# Nanobody substitutions against a Thermoactinomyces PD(D/E)XK protein

The target is a PD(D/E)XK endonuclease domain-containing protein from Thermoactinomyces.

Target sequence: MAQKTYGFQAQLKVGELGEETLDAFFAEKGYEIKNVTMKEQRRGIDRIFVKDGKEVNVEYKTDALTARTGNVFIETVSSNKSGAPGWAVKTQADYVVYYVPGYKQALLLKPEYLRSKIPYWLFEYRQRPVRNKGYMTFGIPVPWEVLKKDCQVLNIDVSVDEVDSVNEEAAVGEN

Starting nanobody, numbered sequentially rather than by an antibody scheme: EVQLVESGGGVVQPGGSLRLSCVASRIIVSEKSMAWYRQTPGNQRDWLATITSSGRRLYADSVKGRFTVSRDNAKNTVYLQMNSLRPEDTALYYCRDQPNGYWGQGTLVTVSS

In silico complex, binder last:
Amino acid sequence: MAQKTYGFQAQLKVGELGEETLDAFFAEKGYEIKNVTMKEQRRGIDRIFVKDGKEVNVEYKTDALTARTGNVFIETVSSNKSGAPGWAVKTQADYVVYYVPGYKQALLLKPEYLRSKIPYWLFEYRQRPVRNKGYMTFGIPVPWEVLKKDCQVLNIDVSVDEVDSVNEEAAVGEN
Amino acid sequence: EVQLVESGGGVVQPGGSLRLSCVASRIIVSEKSMAWYRQTPGNQRDWLATITSSGRRLYADSVKGRFTVSRDNAKNTVYLQMNSLRPEDTALYYCRDQPNGYWGQGTLVTVSS
Repeated sequence: MAQKTYGFQAQLKVGELGEETLDAFFAEKGYEIKNVTMKEQRRGIDRIFVKDGKEVNVEYKTDALTARTGNVFIETVSSNKSGAPGWAVKTQADYVVYYVPGYKQALLLKPEYLRSKIPYWLFEYRQRPVRNKGYMTFGIPVPWEVLKKDCQVLNIDVSVDEVDSVNEEAAVGEN
Repeated sequence: EVQLVESGGGVVQPGGSLRLSCVASRIIVSEKSMAWYRQTPGNQRDWLATITSSGRRLYADSVKGRFTVSRDNAKNTVYLQMNSLRPEDTALYYCRDQPNGYWGQGTLVTVSS
């Protein structure tokens, strides 16, 4: 566990920053975020959004590499050792929000669309392994431009300003 | 239980400034994404700004450049500095522990000549 610090922590930070950005985006669109229970987490649900009394279950994915590769990684196998299915197969969310920070865009991916396309994509594109410690993950690199034709695209236009809050406290703390 | 107490609301002229405070108990604001919302009668609450646990500050387009979110970790308090206030900024302002859904009681801001 101690040997995973540098690469693992960088990947965790990318995911965390992506989730923060998406949360703000949907909040600006009028969605309230409801707490996710352990049951929902096991179904692959990261967020439950509420707007006008309607609930929408969402799984978040942030991929910092898509802007360089041009491809969305459609994960079909989470672990070849356990046989666990990838998120694209197992998700029970209403949408997967696939966020690409370099594009400032996200795709809304429906699970039924993914499952209908995966057999075709396995034929059309090559499935690629990703090596982890002790197991491999597999996914299909599907071109971003292909998915844009079939899926709703969100422009993630949230304004971000990072300032040291301690310095800000000192400047504002007069009263 | 978690409590969020907003204060600092009041009456101010257009172009004026106001600083809102949100004092939290039973949570640590530096470990949370803390957000500001506002609400006018008959409308849903509008998100304005978030300060995240990582220290990022995010703003709705309607307030970018005019409002600044910040925090004081020693006082477990989140702030909203509002500058260049307009009559349409008149609202009840809420603090929220996001995404966990805790709300404060609100503080009223009135911008009128």

All structures here are models, so every effect on binding is a prediction, not a measurement.

## 1. N100F

N100F, in CDR3, is expected to hurt binding. The backbone of N100 hydrogen-bonds to target N35, whereas F100 rests against target N35 and V36. Binder R57 also loses its salt bridge to target D161. The added nonpolar contact may not repay these polar losses, and the starting design remains the current lead.

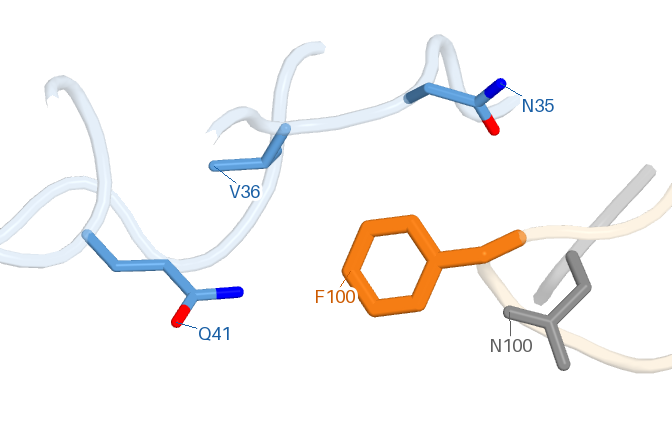
N100F beside target N35, V36 and Q41, with the old side chain gray, the new one orange and target residues blue. These views use one predicted model apiece and draw its polar contacts as dashes; the text goes by what most predictions agree on, which may be fewer bonds.

## 2. G55L and N100S

With G55L in CDR2 and N100S in CDR3, predicted binding is essentially unchanged. Position 55 trades a glancing contact with target V163 for one with D164, and S100 has no lasting partner. Unless the substitutions offset each other, the hydrogen bond to target N35 seems dispensable. Neither is kept.

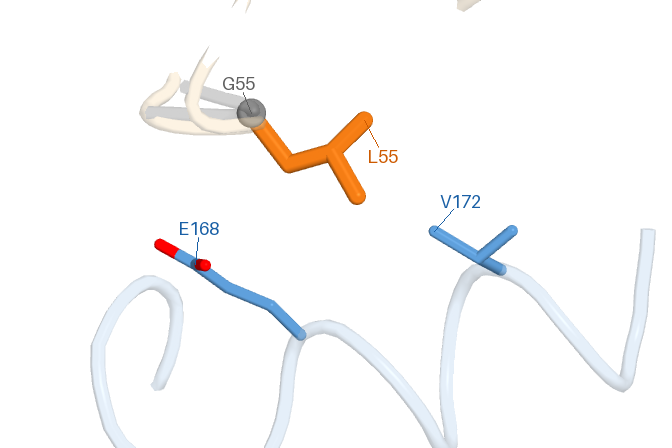
G55L near target E168 and V172, with the old binder overlaid on the new pose.

## 3. I51M and G101N

The variant carrying I51M in CDR2 and G101N in CDR3 is expected to be a weaker binder. I51 only grazes target S165, as G101 does target N35, yet the variant cannot be placed reliably on the target. Such marginal contacts do not explain the loss.

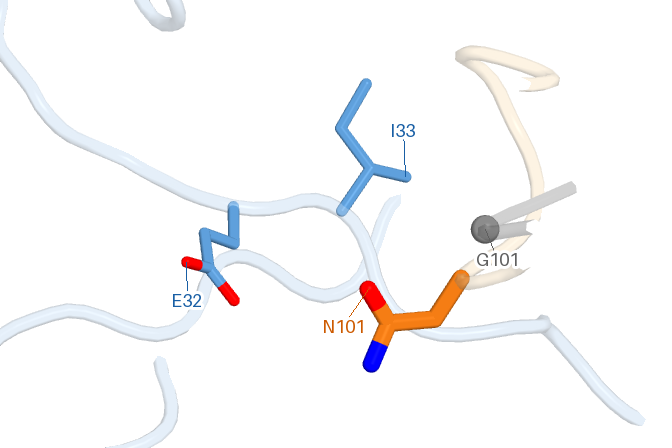
G101N with target E32 and I33.

## 4. R56Q and L58V

Predicted binding is sharply reduced by the CDR2 pair R56Q and L58V. In the current lead, R56 forms a salt bridge with target E20, hydrogen-bonds to T21 and the L17 backbone, and lies against L17 and V160. Binder L58 sits on target A24, V158 and V160.

The variant has no dependable binding mode. Glutamine lacks arginine's charge and valine lacks leucine's reach, so either could be responsible.

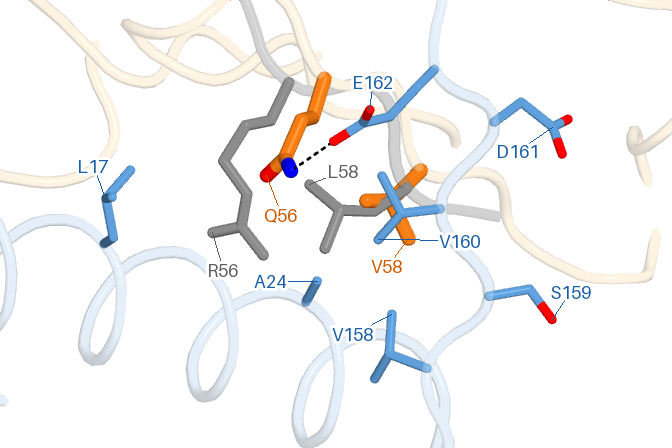
R56Q and L58V among target L17, A24 and V158 through E162.

## 5. R56K and P99I

Combining R56K in CDR2 with P99I in CDR3 is expected to hurt badly. The binder's position becomes uncertain. Lysine keeps the charge but probably cannot reproduce the way arginine's branched tip engages target L17, E20 and T21 at once. P99 only brushes target I33 and N35, although replacing it may also contribute.

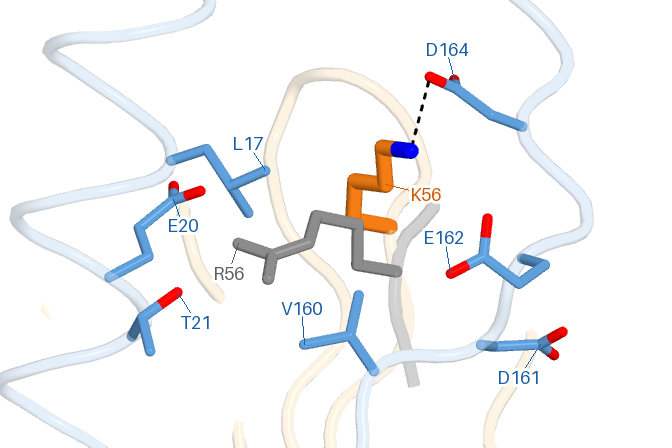
R56K with target residues including L17, E20, T21 and V160.

## 6. S53D

S53D, in CDR2, is expected to give a much weaker binder. S53 makes only faint contact with target E20, and the variant finds no convincing fit. A likely cause is repulsion between the new carboxylate and E20, which binder T52, S54 and R56 all engage.

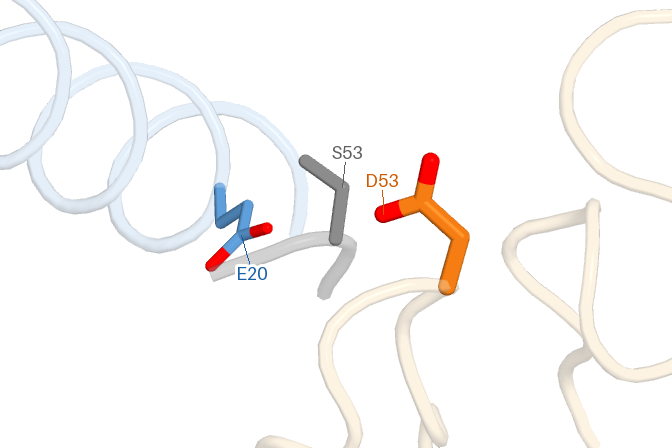
S53D next to target E20.

## 7. T52K

Predicted binding falls steeply with T52K in CDR2. T52 nestles against target E20 and hydrogen-bonds to it, while the lysine variant has no well-defined placement. A positive charge should suit glutamate, so the trouble is plausibly a long side chain in a tight space.

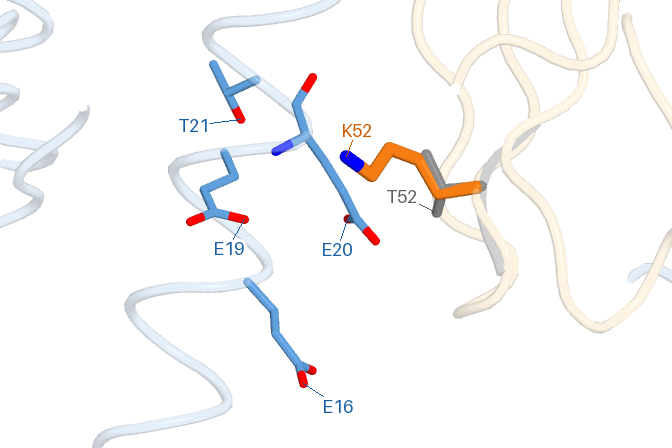
T52K overlaid on the earlier design's pose, with target E16, E19, E20 and T21.

## 8. P99K

P99K, in CDR3, greatly improves predicted binding. Proline skims target I33 and N35, whereas lysine lies near target R47, a like charge, so the contacts do not explain the gain. Lysine may relax the loop or complement the generally acidic binding site. This variant becomes the current lead.

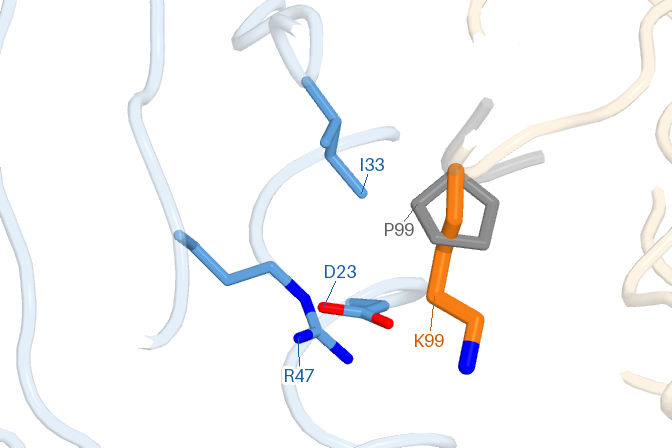
P99K with target D23, I33 and R47.

## 9. R57L and K99D

Together, R57L in CDR2 and K99D in CDR3 are expected to weaken binding severely. R57 leans on target D161 and shares a backbone hydrogen bond with it, while K99 neighbors target R47. The variant docks unreliably, even though aspartate could pair with R47. Removing two positive charges and adding a negative one may suit this acidic site poorly, but the two effects cannot be separated.

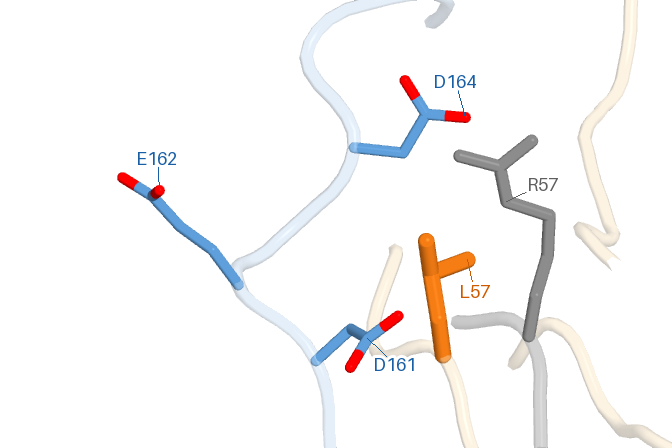
R57L beside target D161, E162 and D164.

## 10. R57W

R57W, in CDR2, reduces predicted binding. Tryptophan preserves both the backbone hydrogen bond and the close contact with target D161. Elsewhere, binder Y59 loses contact with D161 and binder R56 gains contact with target L17. Since position 57 keeps its contacts, the missing positive charge near an acidic stretch is a reasonable suspect.

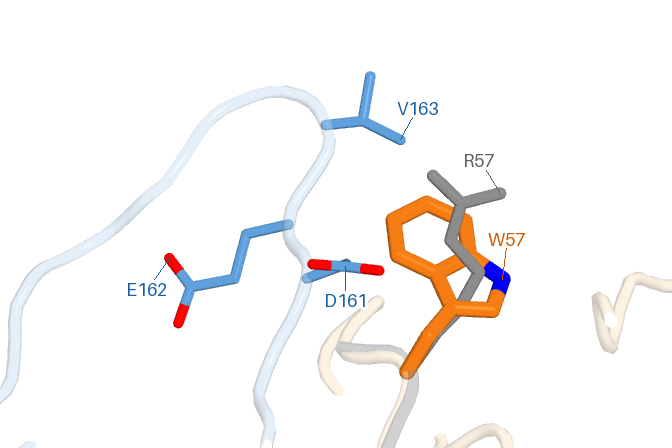
R57W alongside target D161, E162 and V163.

## 11. L58V

On its own, L58V in CDR2 is expected to make a far weaker binder. Leucine spans target A24, V158 and V160, and with valine the complex is no longer modeled convincingly. The shorter, beta-branched side chain probably underfills this hydrophobic patch. That could account for variant 4, though it does not show R56Q to be harmless.

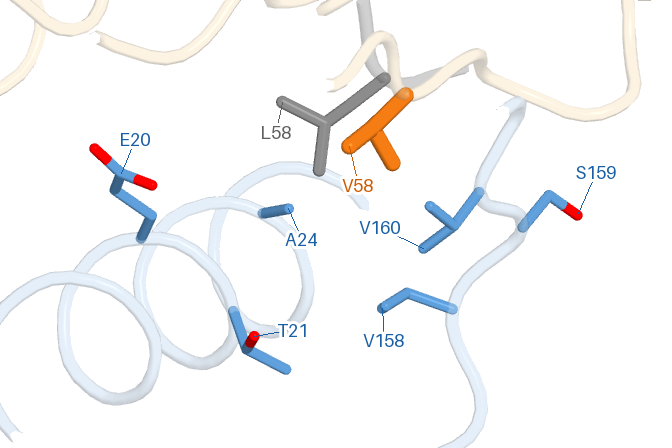
L58V facing target E20, T21, A24 and V158 through V160.

## 12. N100I

The CDR3 substitution N100I is expected to hurt. In the current lead, N100 has only a light contact with target N35, and isoleucine has the same, so contacts offer no explanation. As with N100F, a hydrophobic group may be a poor match for this polar edge.

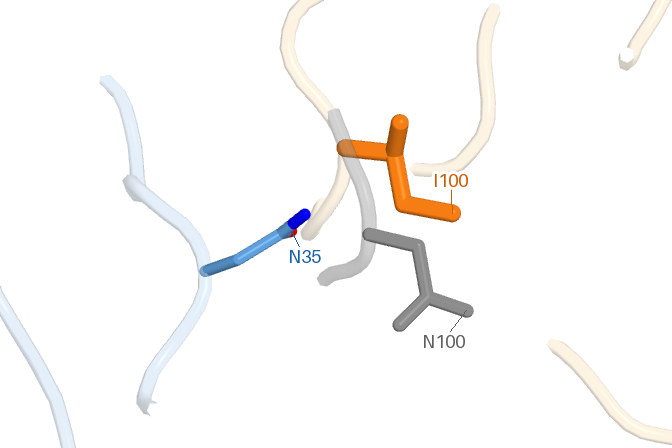
N100I near target N35.

## 13. T52Y and R57K

Predicted binding is greatly reduced when CDR2 carries T52Y and R57K. The current lead holds target E20 through T52 and target D161 through R57, but the variant has no trustworthy orientation. Crowding by tyrosine would be consistent with T52K, although the milder R57K is not tested alone and may share the blame.

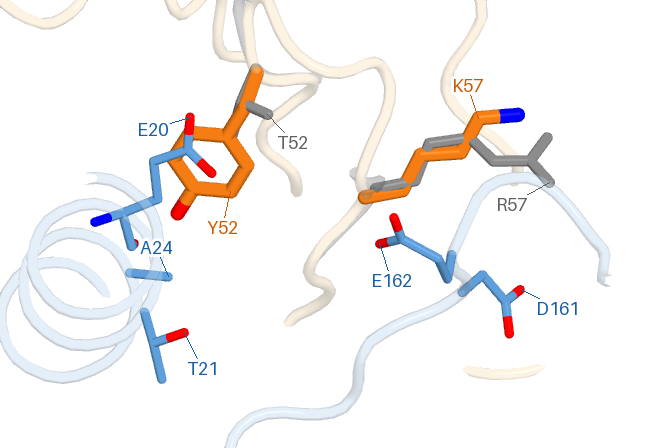
T52Y and R57K overlaid on the earlier design's pose, with target E20, T21, A24, D161 and E162.

## 14. N100P

A much weaker binder is expected from N100P in CDR3. Proline sits more snugly against target N35 than asparagine does, and binder R56 gains contact with target L17, so the contacts do not account for the drop. Proline's rigid ring and lack of a backbone NH may distort the loop. The current lead still carries only P99K.

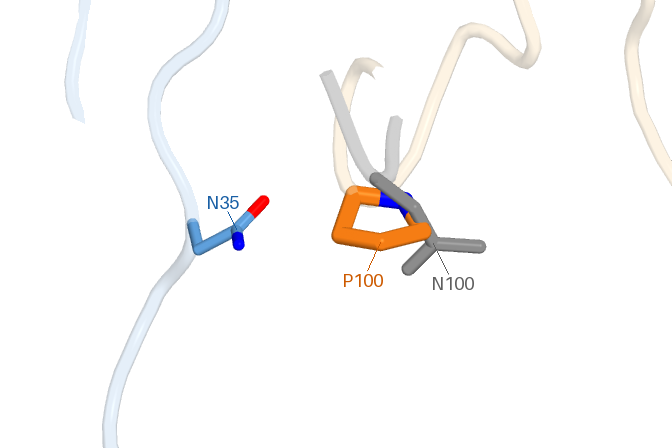
N100P beside target N35.

## 15. R96V

R96V, in CDR3, is expected to help. R96 lies along target E32, forms a salt bridge with it and hydrogen-bonds to the backbone of target I33. Valine makes no persistent target contact, but two framework residues take over at E32: R45 forms a salt bridge and W103 presses against it. Binder R56 also gains contact with target L17, while binder Y59 loses target D161.

The smaller side chain may let the framework settle closer to the target strand. R96V joins P99K in the current lead.

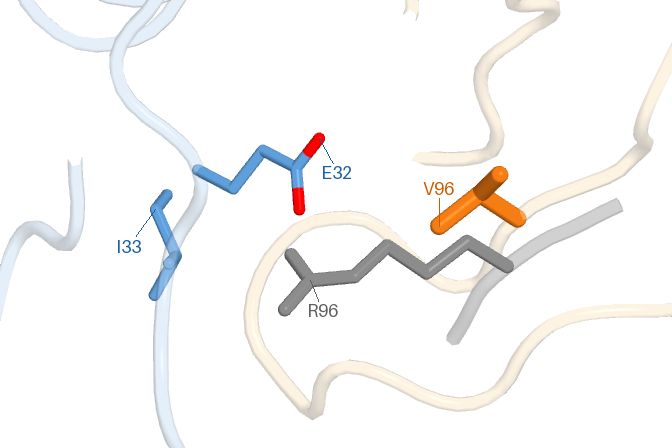
R96V with target E32 and I33.

## 16. T52A and L58F

The variant with T52A and L58F, both in CDR2, is expected to be a stronger binder. A52 gives up the hydrogen bond to target E20 but still touches it. Where L58 meets target A24 and V158 in the current lead, F58 covers E20, T21, A24 and V160. In addition, binder W47 reaches target V158, binder R56 reaches target V160, and the backbone of binder S54 hydrogen-bonds to E20.

The ring may fill the patch more completely while alanine makes room, though neither substitution can be credited alone. Both enter the current lead.

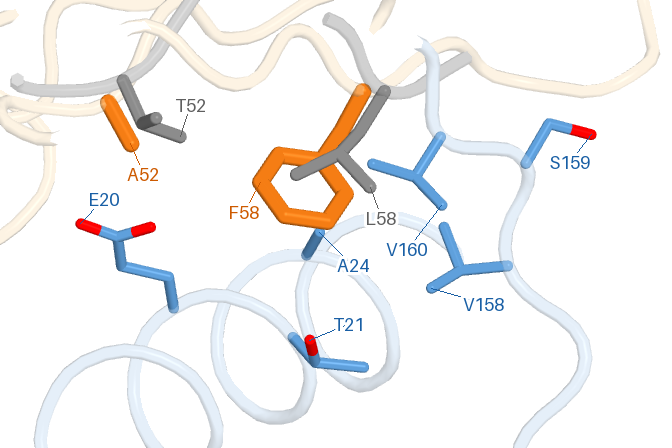
T52A and L58F with target E20, T21, A24 and V158 through V160.

## 17. Y59F and Y102F

Y59F in CDR2 and Y102F in CDR3 leave predicted binding about the same. Position 59 keeps its backbone hydrogen bond to target S159, which needs no hydroxyl, and position 102 loses only a fleeting contact with target N35. Neither hydroxyl appears important, and the current lead stays as it is.

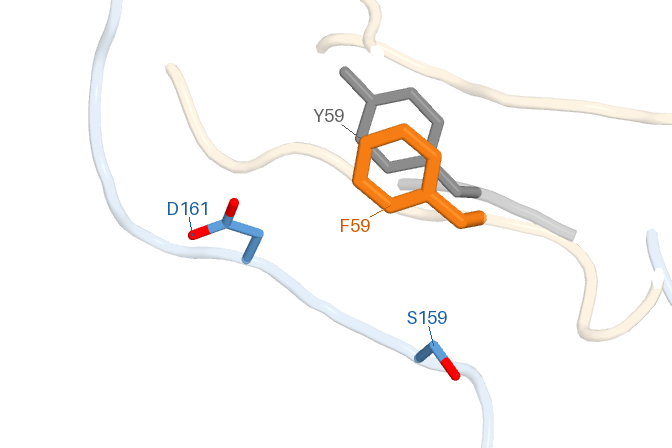
Y59F beside target S159 and D161.

## The resulting design and what the target favors

The best design carries T52A, L58F, R96V and P99K. It is expected to be a much stronger binder than the starting nanobody, and its interface is modeled with confidence.

Final sequence: EVQLVESGGGVVQPGGSLRLSCVASRIIVSEKSMAWYRQTPGNQRDWLATIASSGRRFYADSVKGRFTVSRDNAKNTVYLQMNSLRPEDTALYYCVDQKNGYWGQGTLVTVSS

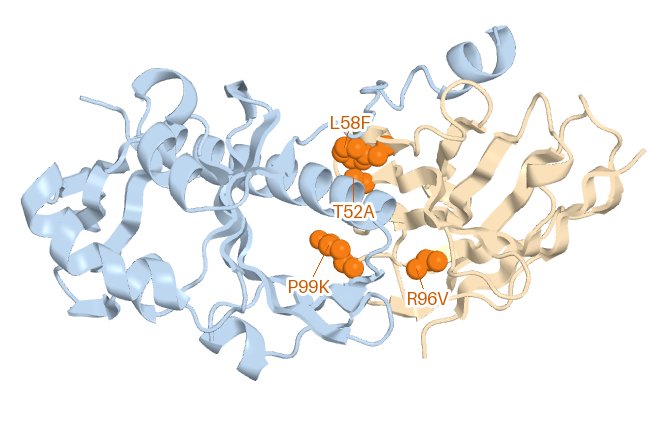
The whole final complex, with the target pale blue, the binder pale orange and side chains that differ from the start as orange spheres.

The predictions favor an interface centered on CDR2. Target E20 is held by binder R56 and S54, with a small residue at position 52. Position 58 calls for a large hydrophobic side chain, leucine or (together with A52) phenylalanine, which joins framework W47 in covering target A24, V158 and V160. Binder positions 57 and 59 pair with the backbone of target D161 and S159. Arginine is preferred at 57, while 59 appears to accept tyrosine or phenylalanine.

In CDR3, the models favor lysine at 99 and valine at 96, with framework R45 and W103 engaging target E32. They argue against long or bulky residues at 52, aspartate at 53, valine at 58, and hydrophobic residues or proline at 100.